Mutational analysis of a minibinder against ribose-5-phosphate isomerase B

The target is bacterial ribose-5-phosphate isomerase B, an enzyme that interconverts ribose 5-phosphate and ribulose 5-phosphate. The site considered here is a mostly helical surface with adjoining loops, where hydrophobic and charged side chains lie close together. All structures and binding outcomes below come from computational prediction, and none has been measured experimentally.

The target sequence is: MSKKIFLATDHGAFEQKEAVKKFLIEEGYEVVDLGTHSIDSCHYPEYAVSLAKAVQKEGKGILLCGSGIGVCMVANKFKGIRAALCHNVDLARLSREHNNANVICFGGRISTSEEVLAMTKVWLATEFEGGRHQTRIDMFTDLGEN

The starting binder, 66 residues long, is: SKEKAIAQLMKAVRIAFEVGGPERQLPYVLRMLPSVAEERDMSEEEVKALLERVMREFEEAKAAAQ

Predicted structure:
């Protein structure tokens, strides 16, 4: 097991979350599924908060909801979290290469399971470039809540 | 480096075509090229070669999906 990956979604992207979970397990990741565990409705901020707090400690996170927007907003309120909302593979690549994203967000109504899997695999395979991009990250690394 | 950036781009291209489907992913893959080329000061010949590599990956992925 190379790296720990936290997963969370509301009911709006439950099937995409399960597809990503299966893929990550098959690829040998240590997956911590923070919910939801059913299609029953719940409040997306609860799952986004749980995942953000976990990623503050270690690893990376994958957050989903209907559009991905709300969970991305919530995650980015946490100090040290760099959450990127992505709807294509170029954004997924850039979010790692340029922005050192440690959380990626998807919308279940926006992206198919195949698209989410492609973006996830690109995201995990892309290394941060550093250099001037680290300089920019340093300008805001202390923003946010504990 | 330019070499590392191109290698990461080509890895992303192959993943996108394999997992997300070549026809659905081609527009997004093609968007990668201008920014990498400009950022890395690629010559016209280097850009042409890179595009040809991408299009070969596209055609190979299309053939494999049939």
């Amino acid at each position: 097991m190379s790296k720990k990956i936290f997963l969370a979604t509301d009911h709006g992207a439950f099937e995409q979350k399960e597809a990503v979970k299966k893929f990550l397990i098959e690829e040998g990741y240590e997956v911590v599924d923070l919910g939801t565990h059913s299609i029953d409705s719940c409040h997306y901020p609860e799952y986004a908060v749980s995942l953000a707090k976990a990623v503050q400690k270690e690893g990376k996170g994958i957050l989903l909801c209907g559009s991905g927007i709300g969970v991305c907003m919530v995650a980015n309120k946490f100090k040290g979290i760099r959450a990127a909302l992505c709807h294509n593979v170029d954004l997924a690549r850039l979010s790692r290469e340029h922005n050192n994203a440690n959380v990626i967000c998807f919308g279940g109504r926006i992206s198919t399971s195949e698209e989410v899997l492609a973006m996830t695999k690109v995201w995990l395979a892309t290394e941060f470039e550093g250099g001037r991009h680290q300089t920019r990250i340093d300008m805001f690394t202390d923003l946010g809540e504990n | 480096s330019k070499e590392k950036a191109i290698a990461q781009l080509m890895k992303a291209v192959r993943i996108a075509f394999e997992v997300g489907g070549p026809e659905r992913q081609l527009p997004y893959v093609l968007r990668m090229l201008p920014s990498v080329a400009e950022e890395r000061d690629m010559s016209e010949e280097e850009v042409k070669a890179l595009l040809e590599r991408v299009m070969r990956e596209f055609e190979e992925a299309k053939a494999a999906a049939q």

Each round applies one or more mutations to the running best, which is initially the starting binder.

Round 1 combines p.Lys4Leu, p.Ile15Leu and p.Val19Arg in the binder's first helix. Lys4 forms a salt bridge with target Glu127, Ile15 rests on target Lys121 and Val122, and Val19 lies against target Leu117 and Ala118. For this combination, predicted binding gets far worse. No reliable binding mode emerges. A long, charged arginine may suit the hydrophobic patch poorly, but its effect cannot be separated from the other two.

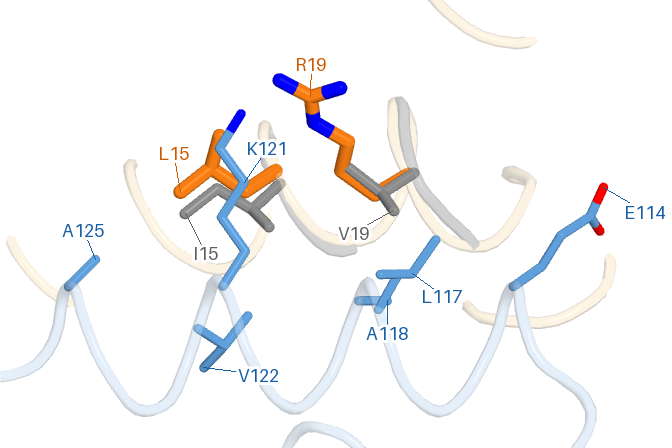
Mutations p.Val19Arg and p.Ile15Leu are laid onto the earlier pose near target Leu117, Ala118, Lys121 and Val122, with old side chains gray, new ones orange and target residues blue. Throughout, dashed lines are the polar contacts of just the one model drawn; the description keeps to bonds found in a majority of the models.

Round 2 pairs p.Gln8Met with p.Tyr28Phe. Binder Gln8 contacts target Thr126 and Glu127 and hydrogen bonds to the latter's backbone, while Tyr28, in the binder's second helix, lies against target Asn88. In the prediction, the pair hurts binding severely and leaves the binder's placement uncertain. Both mutations remove polar groups, and either loss could be responsible.

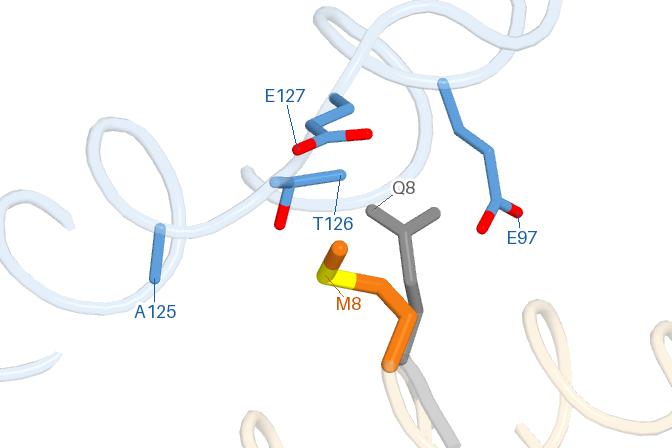
Mutation p.Gln8Met is shown near target Thr126 and Glu127.

Round 3 tests p.Glu39Gln in the second helix, where the glutamate pairs with target Arg132 but sits near the like charge of target Glu129. The substitution is roughly neutral with respect to predicted affinity and is not kept. Binder Gln39 hydrogen bonds to target His98, and binder Gln8 gains a bond to target Glu97. These bonds and the relief of repulsion plausibly offset the lost salt bridge.

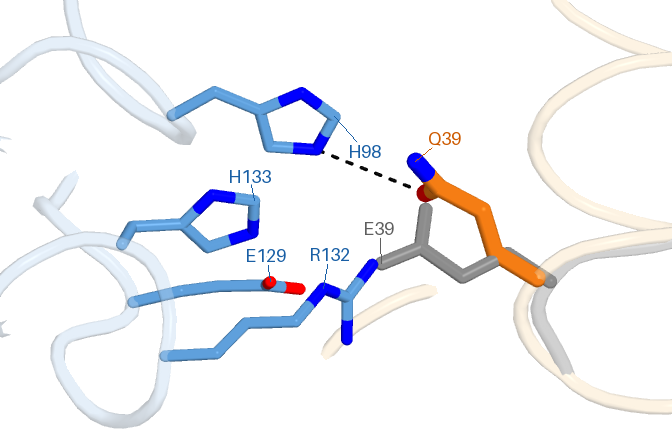
Mutation p.Glu39Gln is shown among target His98, Glu129, Arg132 and His133.

Round 4 introduces p.Ile15Val, shortening the side chain that rests on target Lys121 and Val122. Were the binder to take it on, the expected result would be a large loss of binding. The variant has no dependable modelled position, which suggests that this packing needs the full reach of isoleucine.

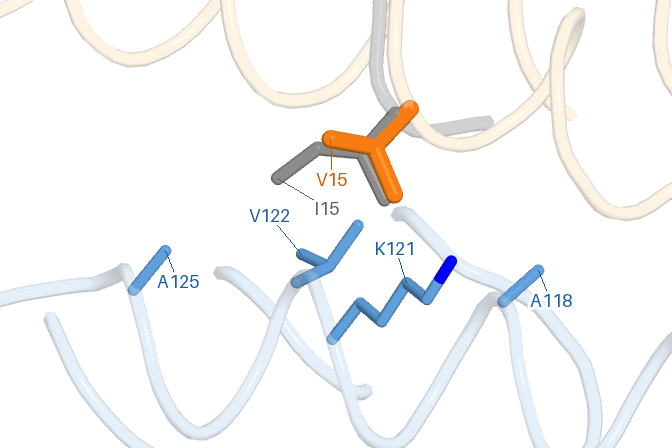
Mutation p.Ile15Val is shown beside target Lys121 and Val122.

Round 5 makes p.Val19Ala, trimming the residue that meets target Leu117 and Ala118. With it in place, predicted binding rises, and the variant becomes the running best. The alanine sits against target Ala118 and Lys121. Binder Gln8, Ser35 and Glu39 gain hydrogen bonds to target Glu97, Arg93 and His133, respectively, although binder Ala12 loses touch with target Val122. The smaller side chain may let both helices settle more favorably.

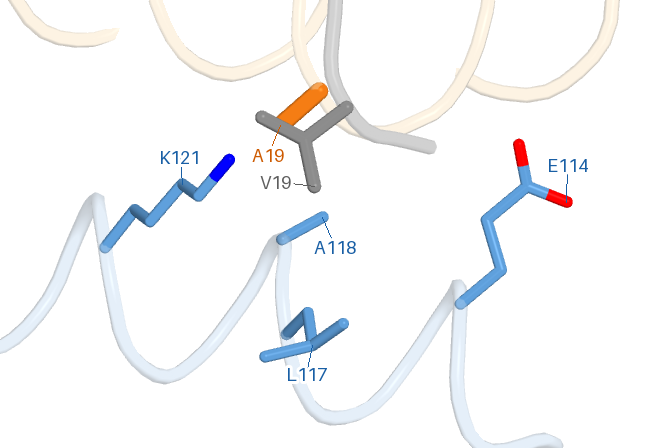
Mutation p.Val19Ala is shown near target Leu117, Ala118 and Lys121.

Round 6 tests p.Gln8Arg. The glutamine now touches target Thr126 and Glu127 and hydrogen bonds to target Glu97 and the Glu127 backbone. When it comes to this mutation, modelled binding gets worse. The arginine forms salt bridges with target Glu97 and Glu129, but exposed ion pairs often yield little net energy and may not repay the lost packing and backbone bond.

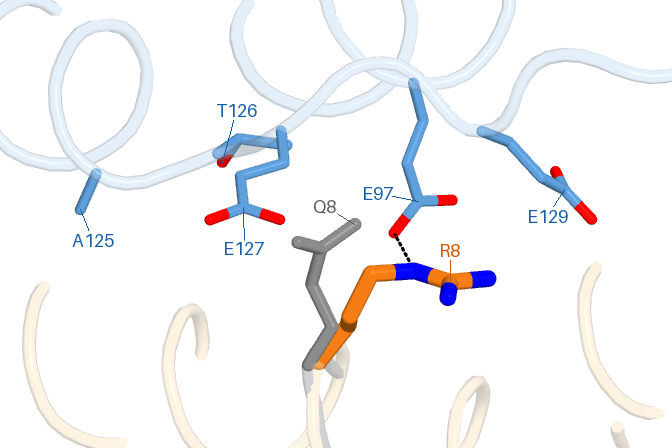
Mutation p.Gln8Arg is shown with target Glu97, Glu127 and Glu129.

Round 7 joins p.Ala12Leu to p.Arg24Gln. Binder Ala12 touches target Arg93, and binder Arg24 lies against target Glu115 in a salt bridge. The pair helps computed binding and is carried into the running best. Binder Leu12 spans target Arg93, Ala125 and Thr126, whereas Gln24 makes no lasting contact. Binder Gln8 trades its earlier contacts for a hydrogen bond to the backbone of target Ala125, and binder Arg31 now meets target Asp90. Broader packing by leucine is a plausible cause, although neither mutation is tested alone.

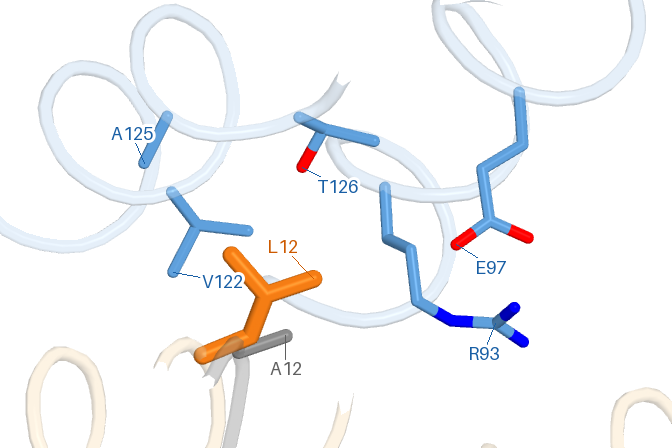
Mutation p.Ala12Leu is shown near target Arg93, Ala125 and Thr126.

Round 8 applies p.Gln8Arg to this new background, in which the glutamine bonds to the backbone of target Ala125. The substitution reduces predicted affinity. The arginine pairs with target Glu129, apparently a poor exchange for the backbone bond.

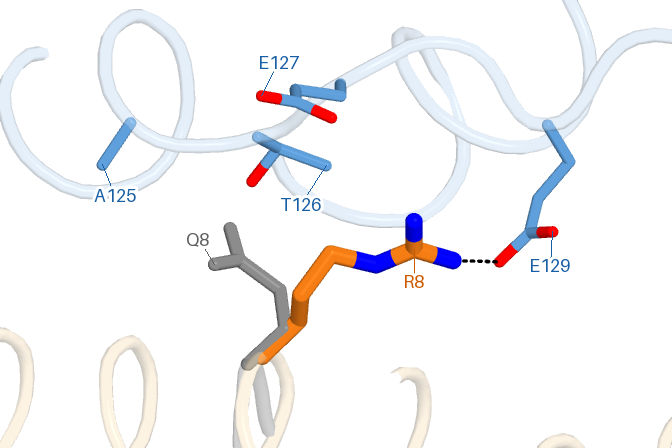
Mutation p.Gln8Arg is shown beside target Ala125 and Glu129.

Round 9 combines p.Gly21Asn, p.Val36Asn and p.Glu39Tyr. Gly21, in a binder loop, grazes target Glu114, and Val36 only brushes target Arg93. Binder Glu39 engages target Arg132 and His133, close to Glu129. Adopting all three would bring a large loss of predicted binding. The complex is too uncertain to interpret, though altered loop geometry or the lost salt bridge could contribute.

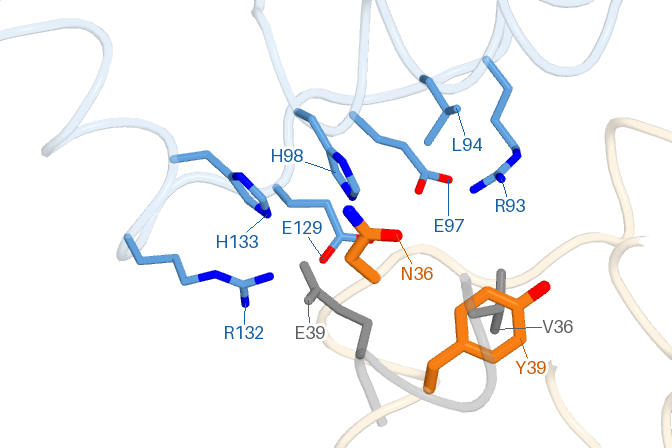
Mutations p.Val36Asn and p.Glu39Tyr are laid onto the earlier pose near target Arg93, Arg132 and His133.

Round 10 brings together p.Gln8Tyr, p.Ala16Phe and p.Tyr28His, whose original residues contact the target at the Ala125 backbone, Val89 and Asn88, respectively. With these in place, modelled binding falls sharply, and no credible arrangement is found. Phenylalanine may be too large for the space beside target Val89, but the other mutations could matter as much.

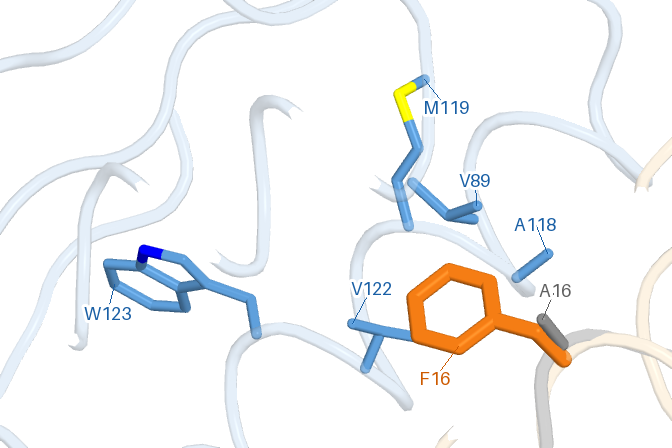
Mutation p.Ala16Phe is laid onto the earlier pose near target Val89, Ala118 and Val122.

Round 11 tests p.Ala19Asp, where the alanine nestles against target Ala118 and Lys121. Here predicted binding gets far worse, and the binder has no well-defined position. Despite the nearby lysine, stripping water from a carboxylate in so close a contact is probably too costly.

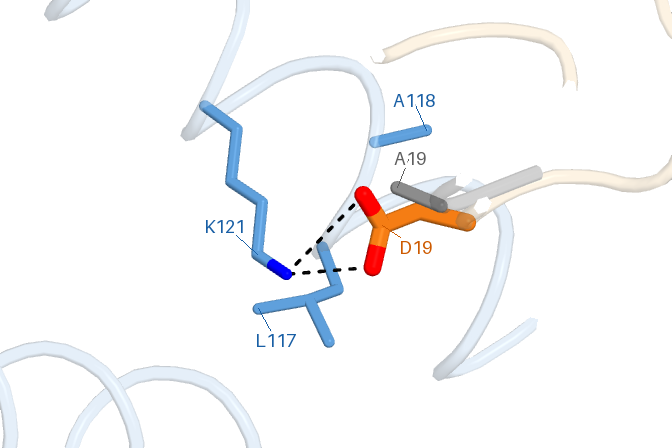
Mutation p.Ala19Asp is shown with target Leu117, Ala118 and Lys121.

Round 12 combines p.Ala19Tyr, p.Ser35Asp and p.Glu39Tyr. Binder Ala19 touches target Ala118 and Lys121, Ser35 hydrogen bonds to target Arg93, and Glu39 engages target Arg132 and His133. On evaluation, the set badly hurts computed binding and yields no trustworthy complex. Crowding by either tyrosine is possible, but no single mutation can be blamed.

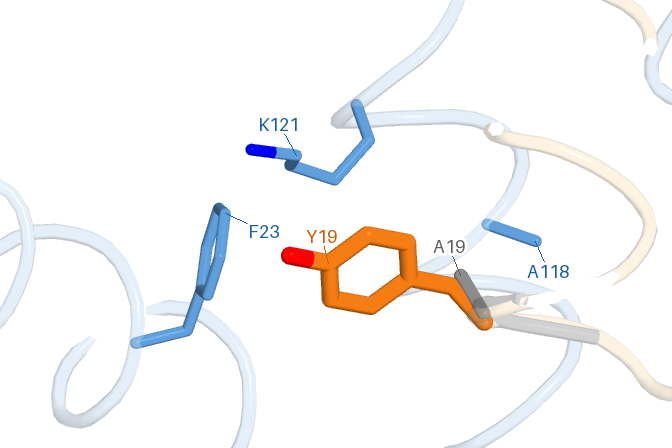
Mutation p.Ala19Tyr is shown near target Phe23, Ala118 and Lys121.

Round 13 makes p.Arg31Gln at a second-helix position that leans on target Asp90. The substitution is about neutral for predicted affinity, so the running best stands. Glutamine preserves the contact, implying that a positive charge is not essential here.

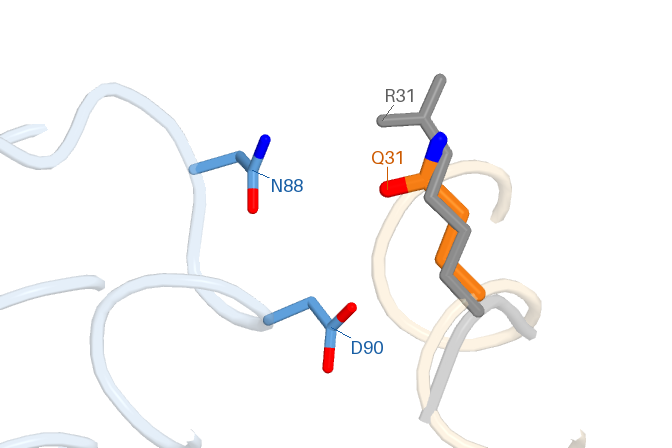
Mutation p.Arg31Gln is shown beside target Asn88 and Asp90.

Round 14 introduces p.Gln8Asn, p.Arg31Lys and p.Met32Tyr. Binder Gln8 bonds to the target Ala125 backbone, Arg31 touches target Asp90, and Met32 lies across target Val89, Asp90 and Arg93. Were the binder to accept all three, a large loss of binding would be expected. Its placement becomes unreliable, perhaps because of the shorter amide, the bulkier ring or both.

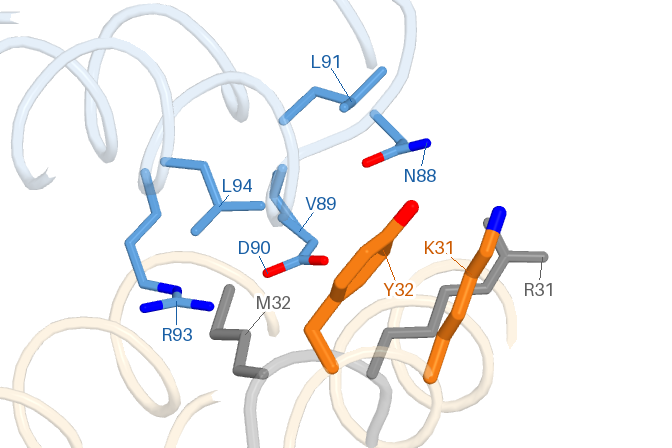
Mutations p.Met32Tyr and p.Arg31Lys are laid onto the earlier pose near target Val89, Asp90 and Arg93.

Round 15 pairs p.Gln8Arg with p.Arg31Gln, replacing the residues that contact the target's Ala125 backbone and Asp90. With both in place, predicted binding falls. Binder Gln31 still touches target Asp90, but Arg8 finds no stable partner. Given rounds 8 and 13, the arginine is the likelier cause.

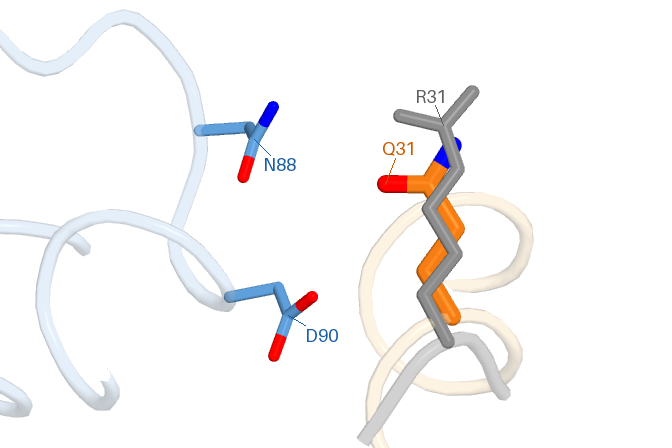
Mutation p.Arg31Gln is shown with target Asn88 and Asp90.

Round 16 isolates p.Met32Tyr, at the methionine covering target Val89, Asp90 and Arg93. For this mutation alone, computed binding gets far worse. Tyrosine touches the same residues, so the contacts do not explain the result. A flexible methionine may simply follow this surface better than a rigid ring.

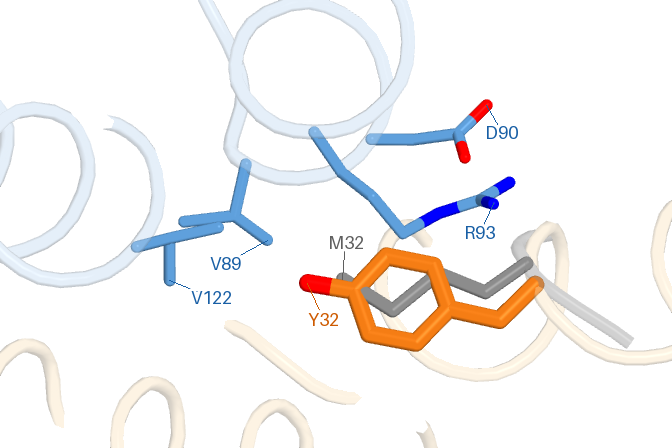
Mutation p.Met32Tyr is shown against target Val89, Asp90 and Arg93.

Round 17 tests p.Glu39Val. The glutamate, near target Glu129, has a salt bridge to target Arg132 and a hydrogen bond to target His133. The mutation greatly hurts predicted binding, leaving no convincing bound structure. Since glutamine is tolerated in round 3, this position seems to need reach and hydrogen bonding more than charge.

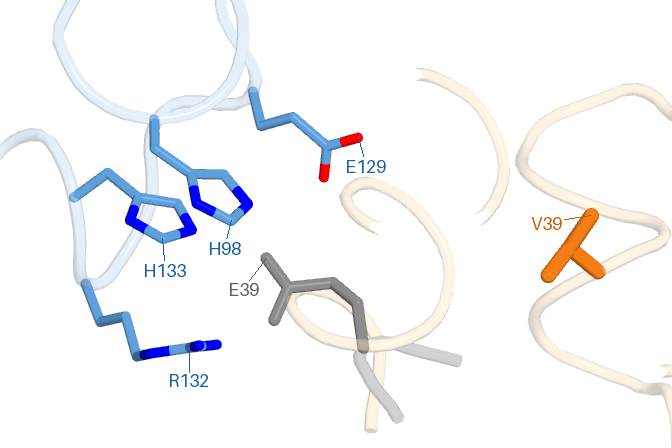
Mutation p.Glu39Val is laid onto the earlier pose near target His98, Glu129, Arg132 and His133.

Round 18 combines p.Gln8Asn and p.Gln25Val. Binder Gln8 bonds to the target Ala125 backbone, while binder Gln25 skims target Val89. The substitutions strongly reduce modelled affinity, and the binding mode is unresolved. Asparagine may fall short of the backbone, and both new residues favor helices less than glutamine does.

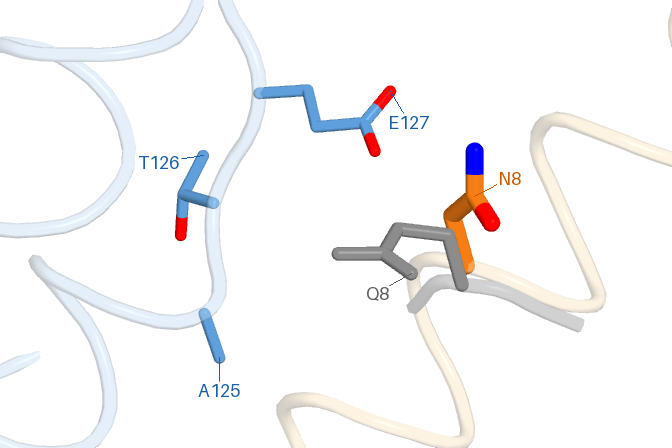
Mutation p.Gln8Asn is shown near target Ala125, Thr126 and Glu127.

Round 19 combines p.Gln8Arg, p.Arg31Gln and p.Pro34Arg. Binder Gln8 and Arg31 contact the target's Ala125 backbone and Asp90, whereas Pro34, within the second helix, has no persistent target contact. With all three in place, predicted binding rises, giving a new running best. Binder Arg8 forms salt bridges with target Glu97 and Glu129, and Gln31 stays on target Asp90. Binder Ser35 switches its hydrogen bond from target Arg93 to Asp90, Glu39 pairs with target Arg93 and escapes Glu129, and Gln24 meets target Glu115, while Leu12 leaves target Thr126. Only p.Pro34Arg distinguishes this variant from that of round 15, yet Arg34 makes no lasting target contact either. Its benefit is therefore probably indirect, with removal of the proline allowing a more regular helix that repositions its neighbors.

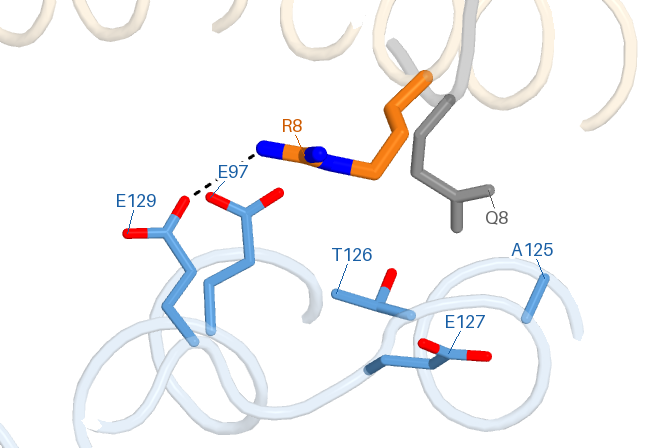
Mutation p.Gln8Arg is shown among target Glu97, Ala125 and Glu129.

The round 19 design is the best overall, with a confidently modelled interface and far better predicted binding than the start. It carries p.Gln8Arg, p.Ala12Leu, p.Val19Ala, p.Arg24Gln, p.Arg31Gln and p.Pro34Arg.

Its sequence is: SKEKAIARLMKLVRIAFEAGGPEQQLPYVLQMLRSVAEERDMSEEEVKALLERVMREFEEAKAAAQ

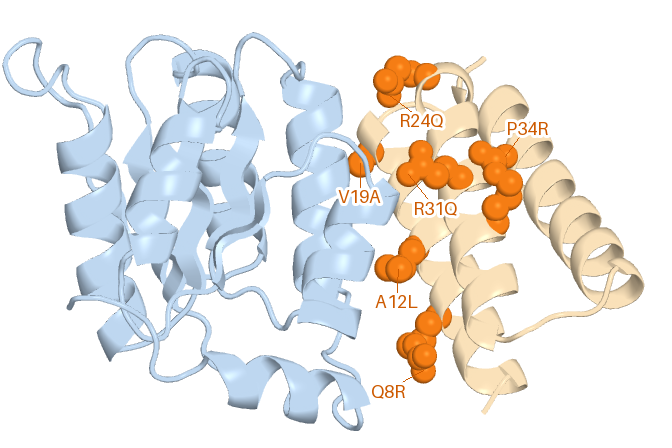
The final complex is shown with the target pale blue, the binder pale orange and side chains that differ from the start as orange spheres.

Against this target, the predictions favor a closely fitted hydrophobic center. In the best design, binder Leu12 covers target Arg93 and Val122, Ile15 meets target Lys121 and Val122, and Met32 lies over target Val89, Asp90 and Arg93. Small binder residues complete the fit, with Ala16 against target Val89 and Ala19 against target Ala118 and Lys121. Around this center, the predictions favor polar side chains on the binder: Tyr28 at target Asn88, Gln31 and Ser35 at target Asp90, Arg40 at target Glu129, and glutamate or glutamine at position 39. Binder position 8 prefers glutamine to arginine while Pro34 remains, and arginine appears in an improved design only when that proline is replaced.

The clearest things to avoid in the binder are valine at 15 or 39, aspartate at 19 and tyrosine at 32, each of which alone causes a large predicted loss. Bulky residues at 16 and 19 and asparagine at 8 are also suspect, although that evidence comes only from combined mutations.